Target, the Hpt domain-containing protein from Jannaschia: MIDTDRLAELESEIGAEDLGFIIAIYLEEADEMLARIDAGLSDEDHARALHFLRSGALNIGLRGVARASAELENSRDVSVPEETARLRTLLEESRVRLGTLLDAA

Starting antibody Fv, numbered sequentially along its heavy (H:) and light (L:) chains: VH: EVHLQQSGPELVKPGASVKMSCKTSGYSFSNSHLHWMKQSHGKSLEWIGGIQAVFDKATYNQKFKVRATLTVGRSSSTAYMDLRSLTSEDSAVYYCVRLSASRGNGMDVWGAGTTVTVSS VL: DIVLTQSPGSLTVSLGQRATISCRASESVEFRGADSLHWYQQKPGQSPKLLIYRVSTLDFGIPARFNGSGSGTDFALTINPVEADDVATYFCQQNRGIRSTFGGGTKLEIK

Backbone model:
């Protein structure tokens, strides 16, 4: 779900205050991107949206979100409502875990 | 329409505390990045601190750290600032402000301000 | 803290002329690959209003006569042509992280 080694690496680079800030920004951006997918995107923009979600998730250690985004980039065997529901569930689980980890730090 | 409704003016004596509110509407509170600014009459803006509603975590300007507390009430979609041990130098307008990722982290929505007057 | 130095402190121009306001940062304001430097307009008795974010992007509804430029530590706001509605104080602001600082402001007046 969460890559704690990546979080520790990022914290050492930017500090604890800005780690929480960057994570909160990604969560806002992810919610906006999922809303765009729900509203309908061209195939090209849909792929860009999934790439954005995966790339940002890798950067901040959201392993579960990154893996799901990568799978969806390679195969769209599910409907848009199913796709965004899956990603929203993973983002919420990640948010709860991140809140606990940031409090412990 | 995104809106930040700030609480009304405060007239207080030196040594008192004030608690200001900033009620948000028109967007998802859970992803709110809310910041508080001080502006003394005729002067520039001073950043007091920011709070990220998603984690309920606040960061403070060192100048205000011991006297300011930022909190959120999620059920009311409201942010609060408690400012303690006031002096005449705290007489100012205090703004709550939204930081928006879609505006490149610019502060795109400002409250109307809460005027605090500290007098003997 | 990153210090933003604005110049001039006040500026008087005739209607239709160009006004240029400078903002210099004491160090880099780069955040996630872009300069996190923003401009605000504050009219007397009002809250500040976002004009330009990330150096040069106009916010929605801002007239094209406002233009932001710069890179590194040197940034500018240009108003051309200046109109009566532009009488205000202008601030630059940076947030390279969660901590934010503002320039001292520039008061624009019309002669």
């Amino acid at each position: 779900m969460i890559d704690t080694d990546r979080l520790a690496e990022l914290e050492s680079e930017i500090g604890a205050e800005d780690l929480g800030f960057i994570i909160a920004i990604y969560l806002e951006e992810a919610d906006e991107m999922l809303a765009r997918i729900d509203a309908g995107l061209s195939d090209e923009d849909h792929a860009r949206a999934l790439h954005f979600l995966r790339s940002g998730a890798l950067n901040i250690g959201l392993r579960g979100v990154a893996r799901a985004s990568a799978e969806l980039e390679n195969s769209r065997d599910v409907s848009v409502p199913e796709e965004t529901a899956r990603l929203r569930t993973l983002l919420e689980e990640s948010r709860v875990r991140l809140g606990t980890l940031l409090d412990a730090a | 329409e995104v809106h930040l409704q700030q609480s009304g003016p405060e007239l207080v004596k030196p040594g008192a505390s004030v608690k200001m509110s900033c009620k948000t509407s028109g967007y998802s509170f859970s992803n709110s990045h809310l910041h508080w600014m001080k502006q003394s009459h005729g002067k520039s803006l001073e950043w007091i601190g920011g709070i990220q509603a998603v984690f309920d975590k606040a960061t403070y300007n060192q100048k205000f750290k011991v006297r300011a507390t930022l909190t959120v009430g999620r059920s009311s979609s409201t942010a609060y600032m408690d400012l303690r041990s006031l002096t005449s130098e705290d007489s100012a307008v205090y703004y709550c402000v939204r930081l928006s990722a879609s505006r490149g982290n610019g502060m795109d929505v400002w409250g109307a301000g809460t005027t605090v007057t500290v007098s003997s | 803290d990153i210090v933003l130095t604005q110049s001039p402190g006040s500026l008087t121009v005739s209607l239709g002329q160009r006004a240029t306001i400078s903002c210099r940062a004491s160090e880099s304001v780069e955040f996630r690959g872009a300069d996190s430097l923003h401009w605000y307009q504050q009219k007397p008795g009002q809250s500040p209003k976002l004009l330009i974010y990330r150096v040069s992007t106009l916010d929605f509804g801002i007239p094209a006569r406002f233009n932001g430029s710069g890179s590194g530590t040197d940034f500018a706001l240009t108003i051309n042509p200046v109109e009566a509605d532009d009488v205000a104080t202008y601030f630059c602001q940076q947030n390279r992280g969660i901590r934010s600082t503002f320039g001292g402001g520039t008061k624009l007046e019309i002669k």

All structures and binding effects here were model predictions, and experiments might show otherwise.

## Step 1: L:R32L

Introducing L:R32L into CDR-L1 was predicted to improve binding. The arginine had formed a salt bridge with target E29, whereas the leucine rested against target N59 in a shifted pose. H:H33 and H:H35 gained contact with target F21, while H:L99 lost it. The benefit may have come from this reseating as much as from the leucine itself. The variant became the current lead.

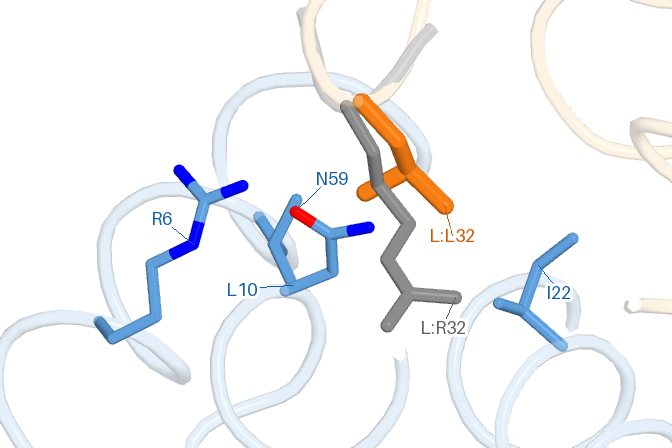
L:R32L near target R6, L10, I22 and N59, with the old side chain gray, the new one orange and target residues blue. Only one of the repeated predictions is pictured each time, with dashes for its possible hydrogen bonds; the text follows the consensus of the predictions, so the two can differ.

## Step 2: H:R98L

H:R98L, in CDR-H3, greatly weakened predicted binding. The arginine had paired with target E32, but the leucine made no lasting contact. This acidic part of the target appeared to need a long, positively charged partner. The substitution was discarded.

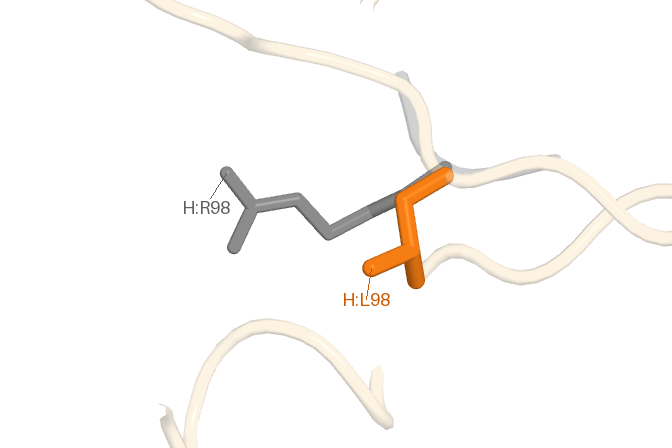
H:R98L, with no target residue close enough to be drawn.

## Step 3: H:N105Y

The H:N105Y variant was expected to bind more strongly than the current lead. In CDR-H3, the asparagine had lain against target I25. The tyrosine covered both I22 and I25 and hydrogen-bonded to the I22 backbone, suggesting that a ring tipped with a hydroxyl suited this nonpolar helical surface. L:R96 also gained a salt bridge with target E13. The substitution was carried forward.

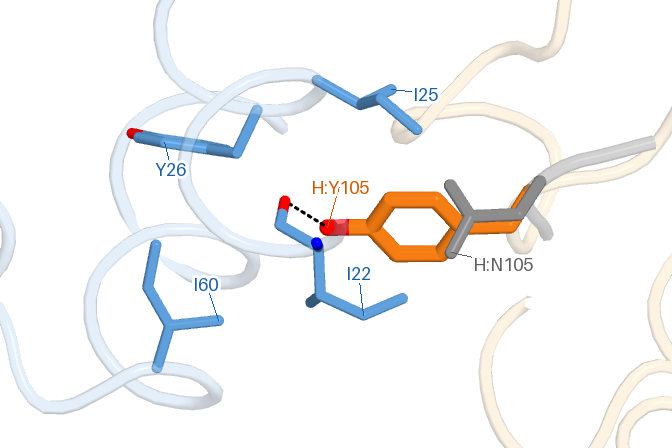
H:N105Y beside target I22, I25, Y26 and I60.

## Step 4: H:S32G + H:Y105L + L:I98T

In the model, the H:S32G + H:Y105L + L:I98T form performed far worse than the current lead. H:S32 in CDR-H1 had only grazed target E28, but H:Y105 had engaged I22 and I25, and L:I98 in CDR-L3 had lain against D18, F21 and I22. None of the replacements held a contact, and the pose shifted. Lost nonpolar coverage was a plausible cause, though no single substitution could be blamed. The set was discarded.

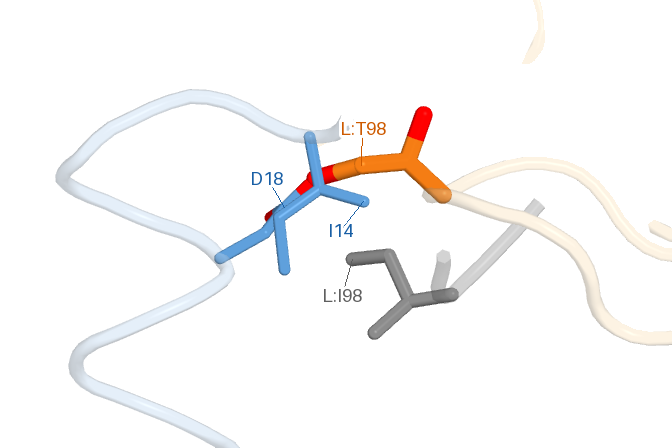
L:I98T near target I14 and D18.

## Step 5: L:R99G

With L:R99G in CDR-L3, binding was predicted to weaken sharply. The arginine had lain along target D18 and formed a salt bridge with it. Glycine offered neither charge nor reach and may also have loosened the loop. The current lead was retained.

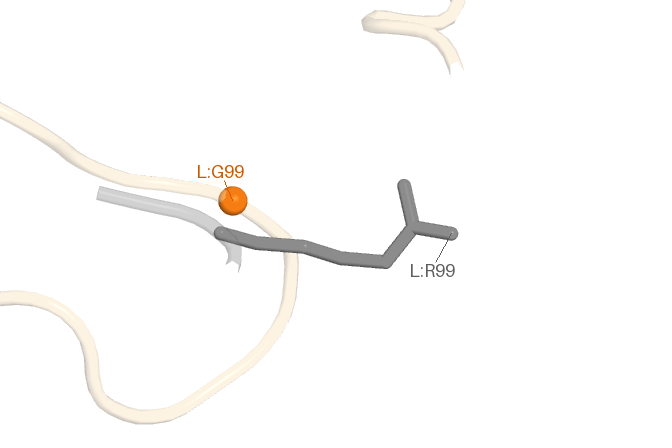
L:R99G, with no target residue near enough to be shown.

## Step 6: H:H33N

H:H33N, in CDR-H1, left predicted binding essentially unchanged. Like the histidine, the asparagine contacted target I25 and hydrogen-bonded to E28, and it added a hydrogen bond to the A24 backbone. H:N31 gained contacts with target E28 and D31, while H:R98 lost its salt bridge to E28. The amide seemed an adequate stand-in for the polar ring, but it was not adopted.

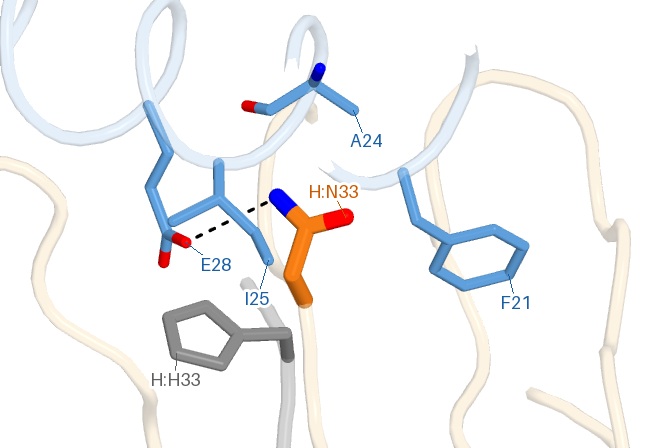
H:H33N among target F21, A24, I25 and E28.

## Step 7: H:I51P + H:F55V + H:Y105E

The H:I51P + H:F55V + H:Y105E variant was expected to bind far less strongly. In CDR-H2, H:I51 lost a marginal contact with target F21, and position H:55 gave up G20 and A24 to brush E17. The glutamate at H:105 only skimmed target I22. The binder adopted a different pose. Removing aromatic rings, placing a charge beside nonpolar residues and constraining the backbone with proline could each have contributed. None was kept.

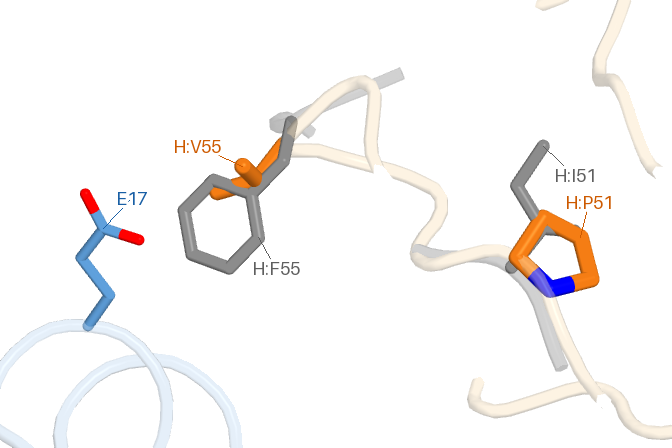
H:F55V and H:I51P, drawn with target E17.

## Step 8: H:Y105S

Against the target, the H:Y105S form was computed to perform worse than the current lead. Serine retained a hydroxyl but lost the hydrogen bond to the target I22 backbone and made only glancing contact with I22 and I25. The ring was probably needed both to cover these residues and to position the hydroxyl. Tyrosine was retained.

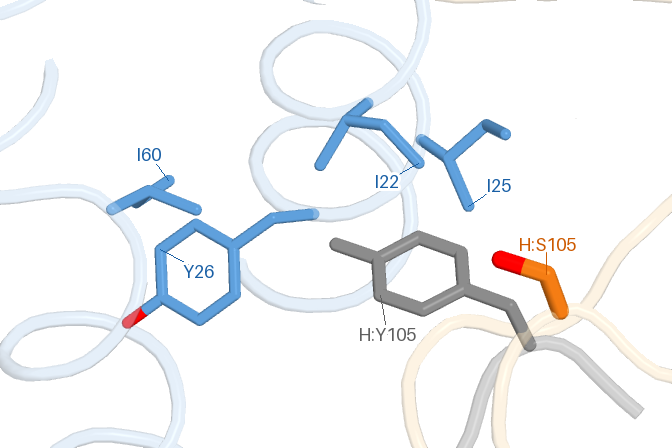
H:Y105S beside target I22, I25, Y26 and I60.

## Step 9: H:T59I + H:S100T + H:S102E

When H:T59I + H:S100T + H:S102E was introduced, predicted binding fell steeply. In CDR-H2, the isoleucine kept the threonine's contacts with target E17 and F21 and added D18. In CDR-H3, both serines had hydrogen-bonded to target E29, and H:S102 had also touched F52. These contacts disappeared, as did the H:R98 salt bridges to E28 and E32. Repulsion between H:E102 and this acidic patch was a likely contributor, but was not tested alone. The set was discarded.

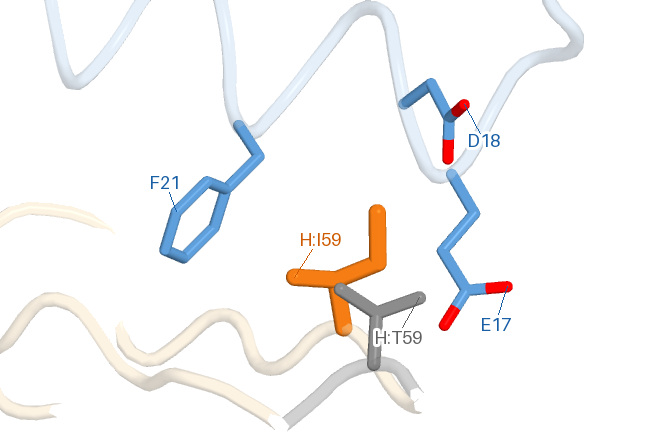
H:T59I beside target E17, D18 and F21.

## Step 10: H:S32A + H:F55W + H:T59I

H:S32A + H:F55W + H:T59I strengthened predicted binding. The alanine grazed target E28 as the serine had, and the isoleucine preserved contact with E17 and F21. Position H:55 changed most: phenylalanine had touched target G20 and A24, whereas tryptophan also reached I23, L27, R95, L98, G99 and L102. The larger ring appeared to fill a mostly nonpolar site between helical segments, although its contribution was not isolated. All three substitutions entered the current lead.

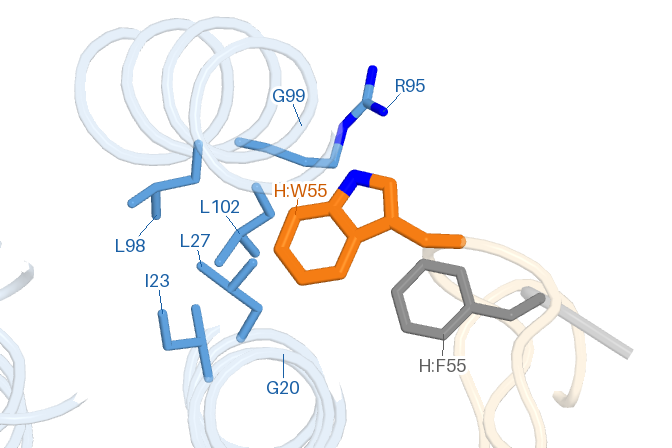
H:F55W among target G20, I23, L27, R95, L98, G99 and L102.

## Step 11: L:R96S

The L:R96S variant was expected to bind about as strongly as the current lead. This CDR-L3 substitution removed a salt bridge with target E13, and L:R99 also lost its pairing with E17. These ion pairs seemed to add little, as is common where charges remain exposed to water. The variant was not adopted.

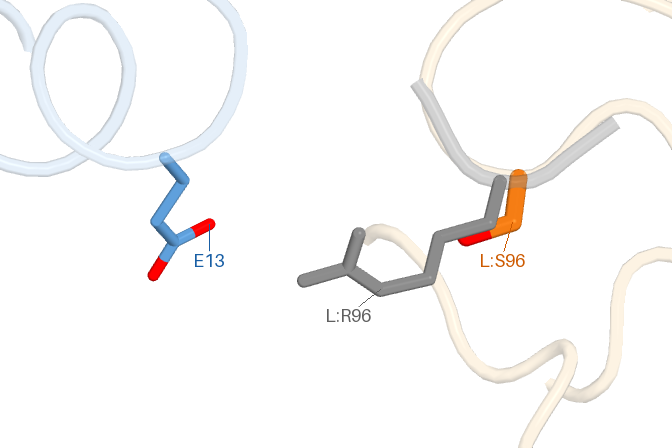
L:R96S near target E13.

## Step 12: H:H33F + H:A101S + H:Y105G

The H:H33F + H:A101S + H:Y105G form was modelled as binding far worse than the current lead. Phenylalanine added contact with target A24 and kept the backbone hydrogen bond to E28, but lost the one made by the histidine side chain. In CDR-H3, H:S101 stayed with target E29 and F52 while exchanging Y26 for I25. Glycine at H:105 left I22 and I25 without the tyrosine's cover. This step could not separate these effects, and the set was discarded.

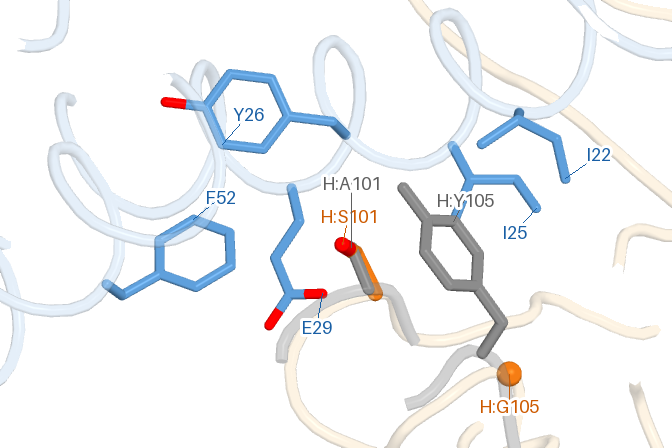
H:A101S and H:Y105G beside target I22, I25, Y26, E29 and F52.

## Step 13: H:Y105G

Introduced alone, H:Y105G was predicted to weaken binding severely. The tyrosine's hydrogen bond and its contacts with target I22 and I25 vanished, and a new contact between H:A101 and I25 evidently did not compensate. This substitution could therefore have accounted for the decline in step 12 by itself. The current lead was retained.

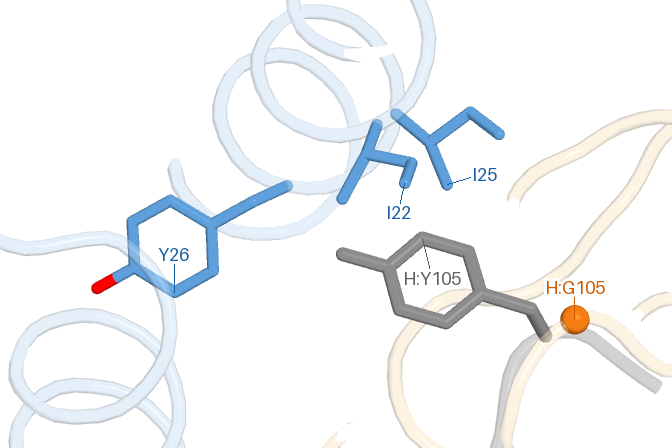
H:Y105G near target I22, I25 and Y26.

## Step 14: H:Y105R + L:F31Y + L:G97P

H:Y105R + L:F31Y + L:G97P greatly reduced predicted binding. The arginine touched target I25 but lost both the contact and the hydrogen bond with I22. In CDR-L1, L:Y31 kept I22 but gave up the phenylalanine's contacts with target E13 and I14. In CDR-L3, the proline met I14 and I22, where glycine had only skimmed I14 and D18. H:R98 also lost target E32, and new salt bridges from H:K57 and H:K65 apparently did not offset the losses. The set was discarded.

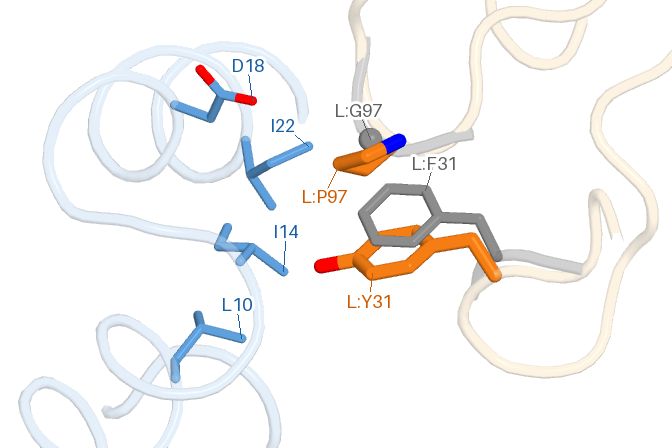
L:F31Y and L:G97P near target L10, I14, D18 and I22.

## Step 15: H:G50D

The H:G50D variant was expected to bind less strongly. This CDR-H2 glycine had made slight contact with target F21. The aspartate pressed against that ring, while H:H33 lost contact with it. Crowding, or the cost of burying a carboxylate against a nonpolar surface, could explain the decline. Glycine was retained.

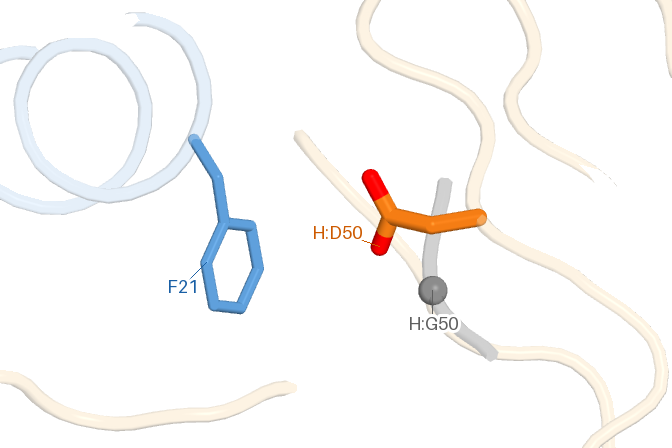
H:G50D beside target F21.

## Step 16: H:R98G + H:A101I + L:R96Y

Against the target, the H:R98G + H:A101I + L:R96Y form was predicted to perform far worse than the current lead. No reliable pose emerged, so new contacts could not be assigned. Previously, H:R98 had paired with target E28 and E32, H:A101 had fitted against Y26 and F52 with its backbone bonded to E29, and L:R96 had paired with E13. Step 2 made the loss of H:R98 a likely cause, and isoleucine may have been too bulky at H:101. None was kept.

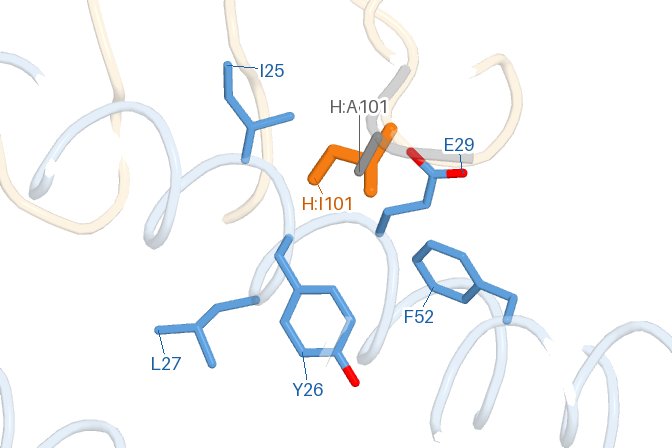
H:A101I laid onto the earlier pose, near target I25, Y26, L27, E29 and F52.

## Step 17: L:L32I

With L:L32I, binding was predicted to stay about the same. Isoleucine contacted target N59 as leucine had, and neighbouring L:F31 gained contact with target L10. The site seemed to accept either branched aliphatic shape, and leucine was retained.

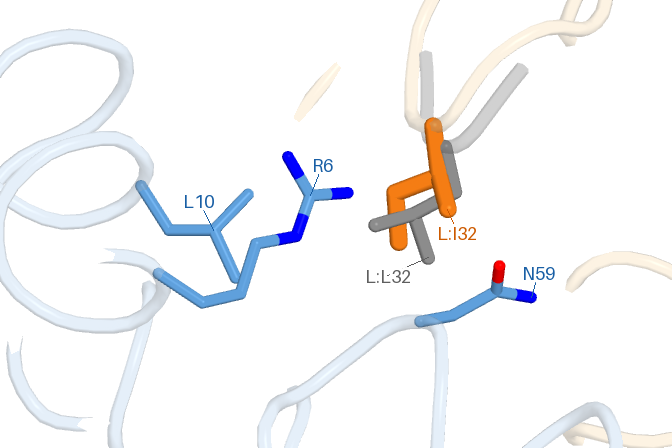
L:L32I near target R6, L10 and N59.

## Step 18: H:Y105R

H:Y105R on its own weakened predicted binding. The arginine touched target I22 but lost I25 and the backbone hydrogen bond, suggesting that a flexible, charged chain was a poor replacement for the ring. The decline was smaller than in step 14, implying that the light-chain substitutions there had added to the cost. Tyrosine was retained.

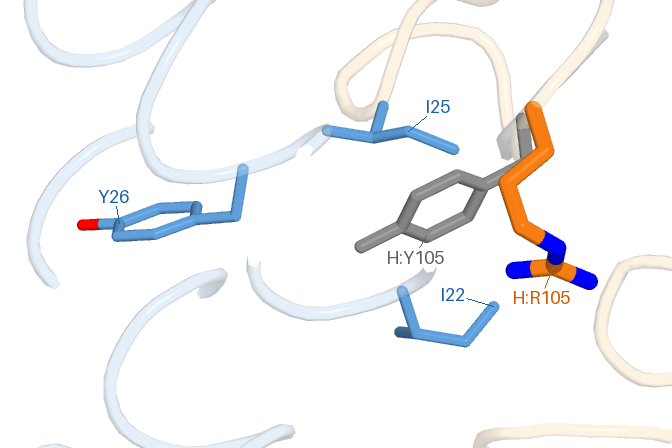
H:Y105R beside target I22, I25 and Y26.

## Final design

The best design was the lead from step 10, carrying H:S32A + H:F55W + H:T59I + H:N105Y + L:R32L. It was predicted to bind far better than the starting Fv, with a confidently modelled interface.

Final sequence: VH: EVHLQQSGPELVKPGASVKMSCKTSGYSFSNAHLHWMKQSHGKSLEWIGGIQAVWDKAIYNQKFKVRATLTVGRSSSTAYMDLRSLTSEDSAVYYCVRLSASRGYGMDVWGAGTTVTVSS VL: DIVLTQSPGSLTVSLGQRATISCRASESVEFLGADSLHWYQQKPGQSPKLLIYRVSTLDFGIPARFNGSGSGTDFALTINPVEADDVATYFCQQNRGIRSTFGGGTKLEIK

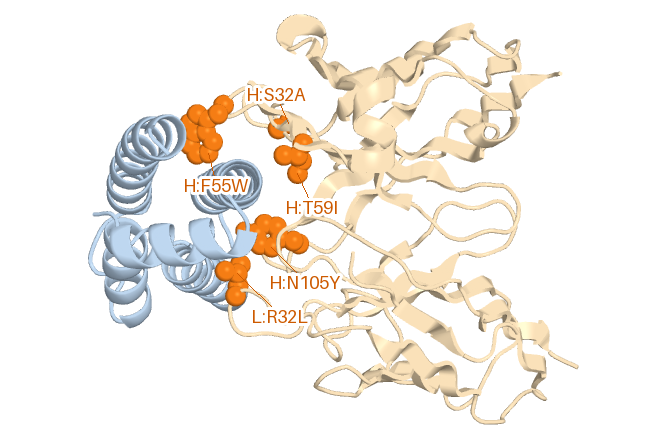
The final complex, with the target pale blue, the binder pale orange and side chains that differ from the start as orange spheres.

## What the predictions favored

The predictions favored aromatic cover of the target's nonpolar helical surface. The clearest case was tyrosine at H:105, spanning target I22 and I25 and bonding to the I22 backbone; asparagine, serine, arginine and glycine all fared worse. Tryptophan at H:55, reaching target I23, L27, L98 and L102, and isoleucine at H:59 belonged to the best design, though neither was tested alone. L:F31 and L:I98 completed the cover around target I22, and L:32 accepted leucine or isoleucine.

At the flanking acidic residues, the predictions favored arginine at H:98, facing target E28 and E32, and at L:99, facing D18, whereas the L:R96 pairing with E13 was dispensable. Histidine or asparagine at H:33 served target E28, and the small residues H:S100, H:A101 and H:S102 bonded to E29.

The changes to avoid were replacing H:Y105, removing H:R98 or L:R99, and placing aspartate at H:50 against target F21. Adding bulk or negative charge at H:100 to H:102 also appeared unfavorable, although that evidence came only from combined substitutions.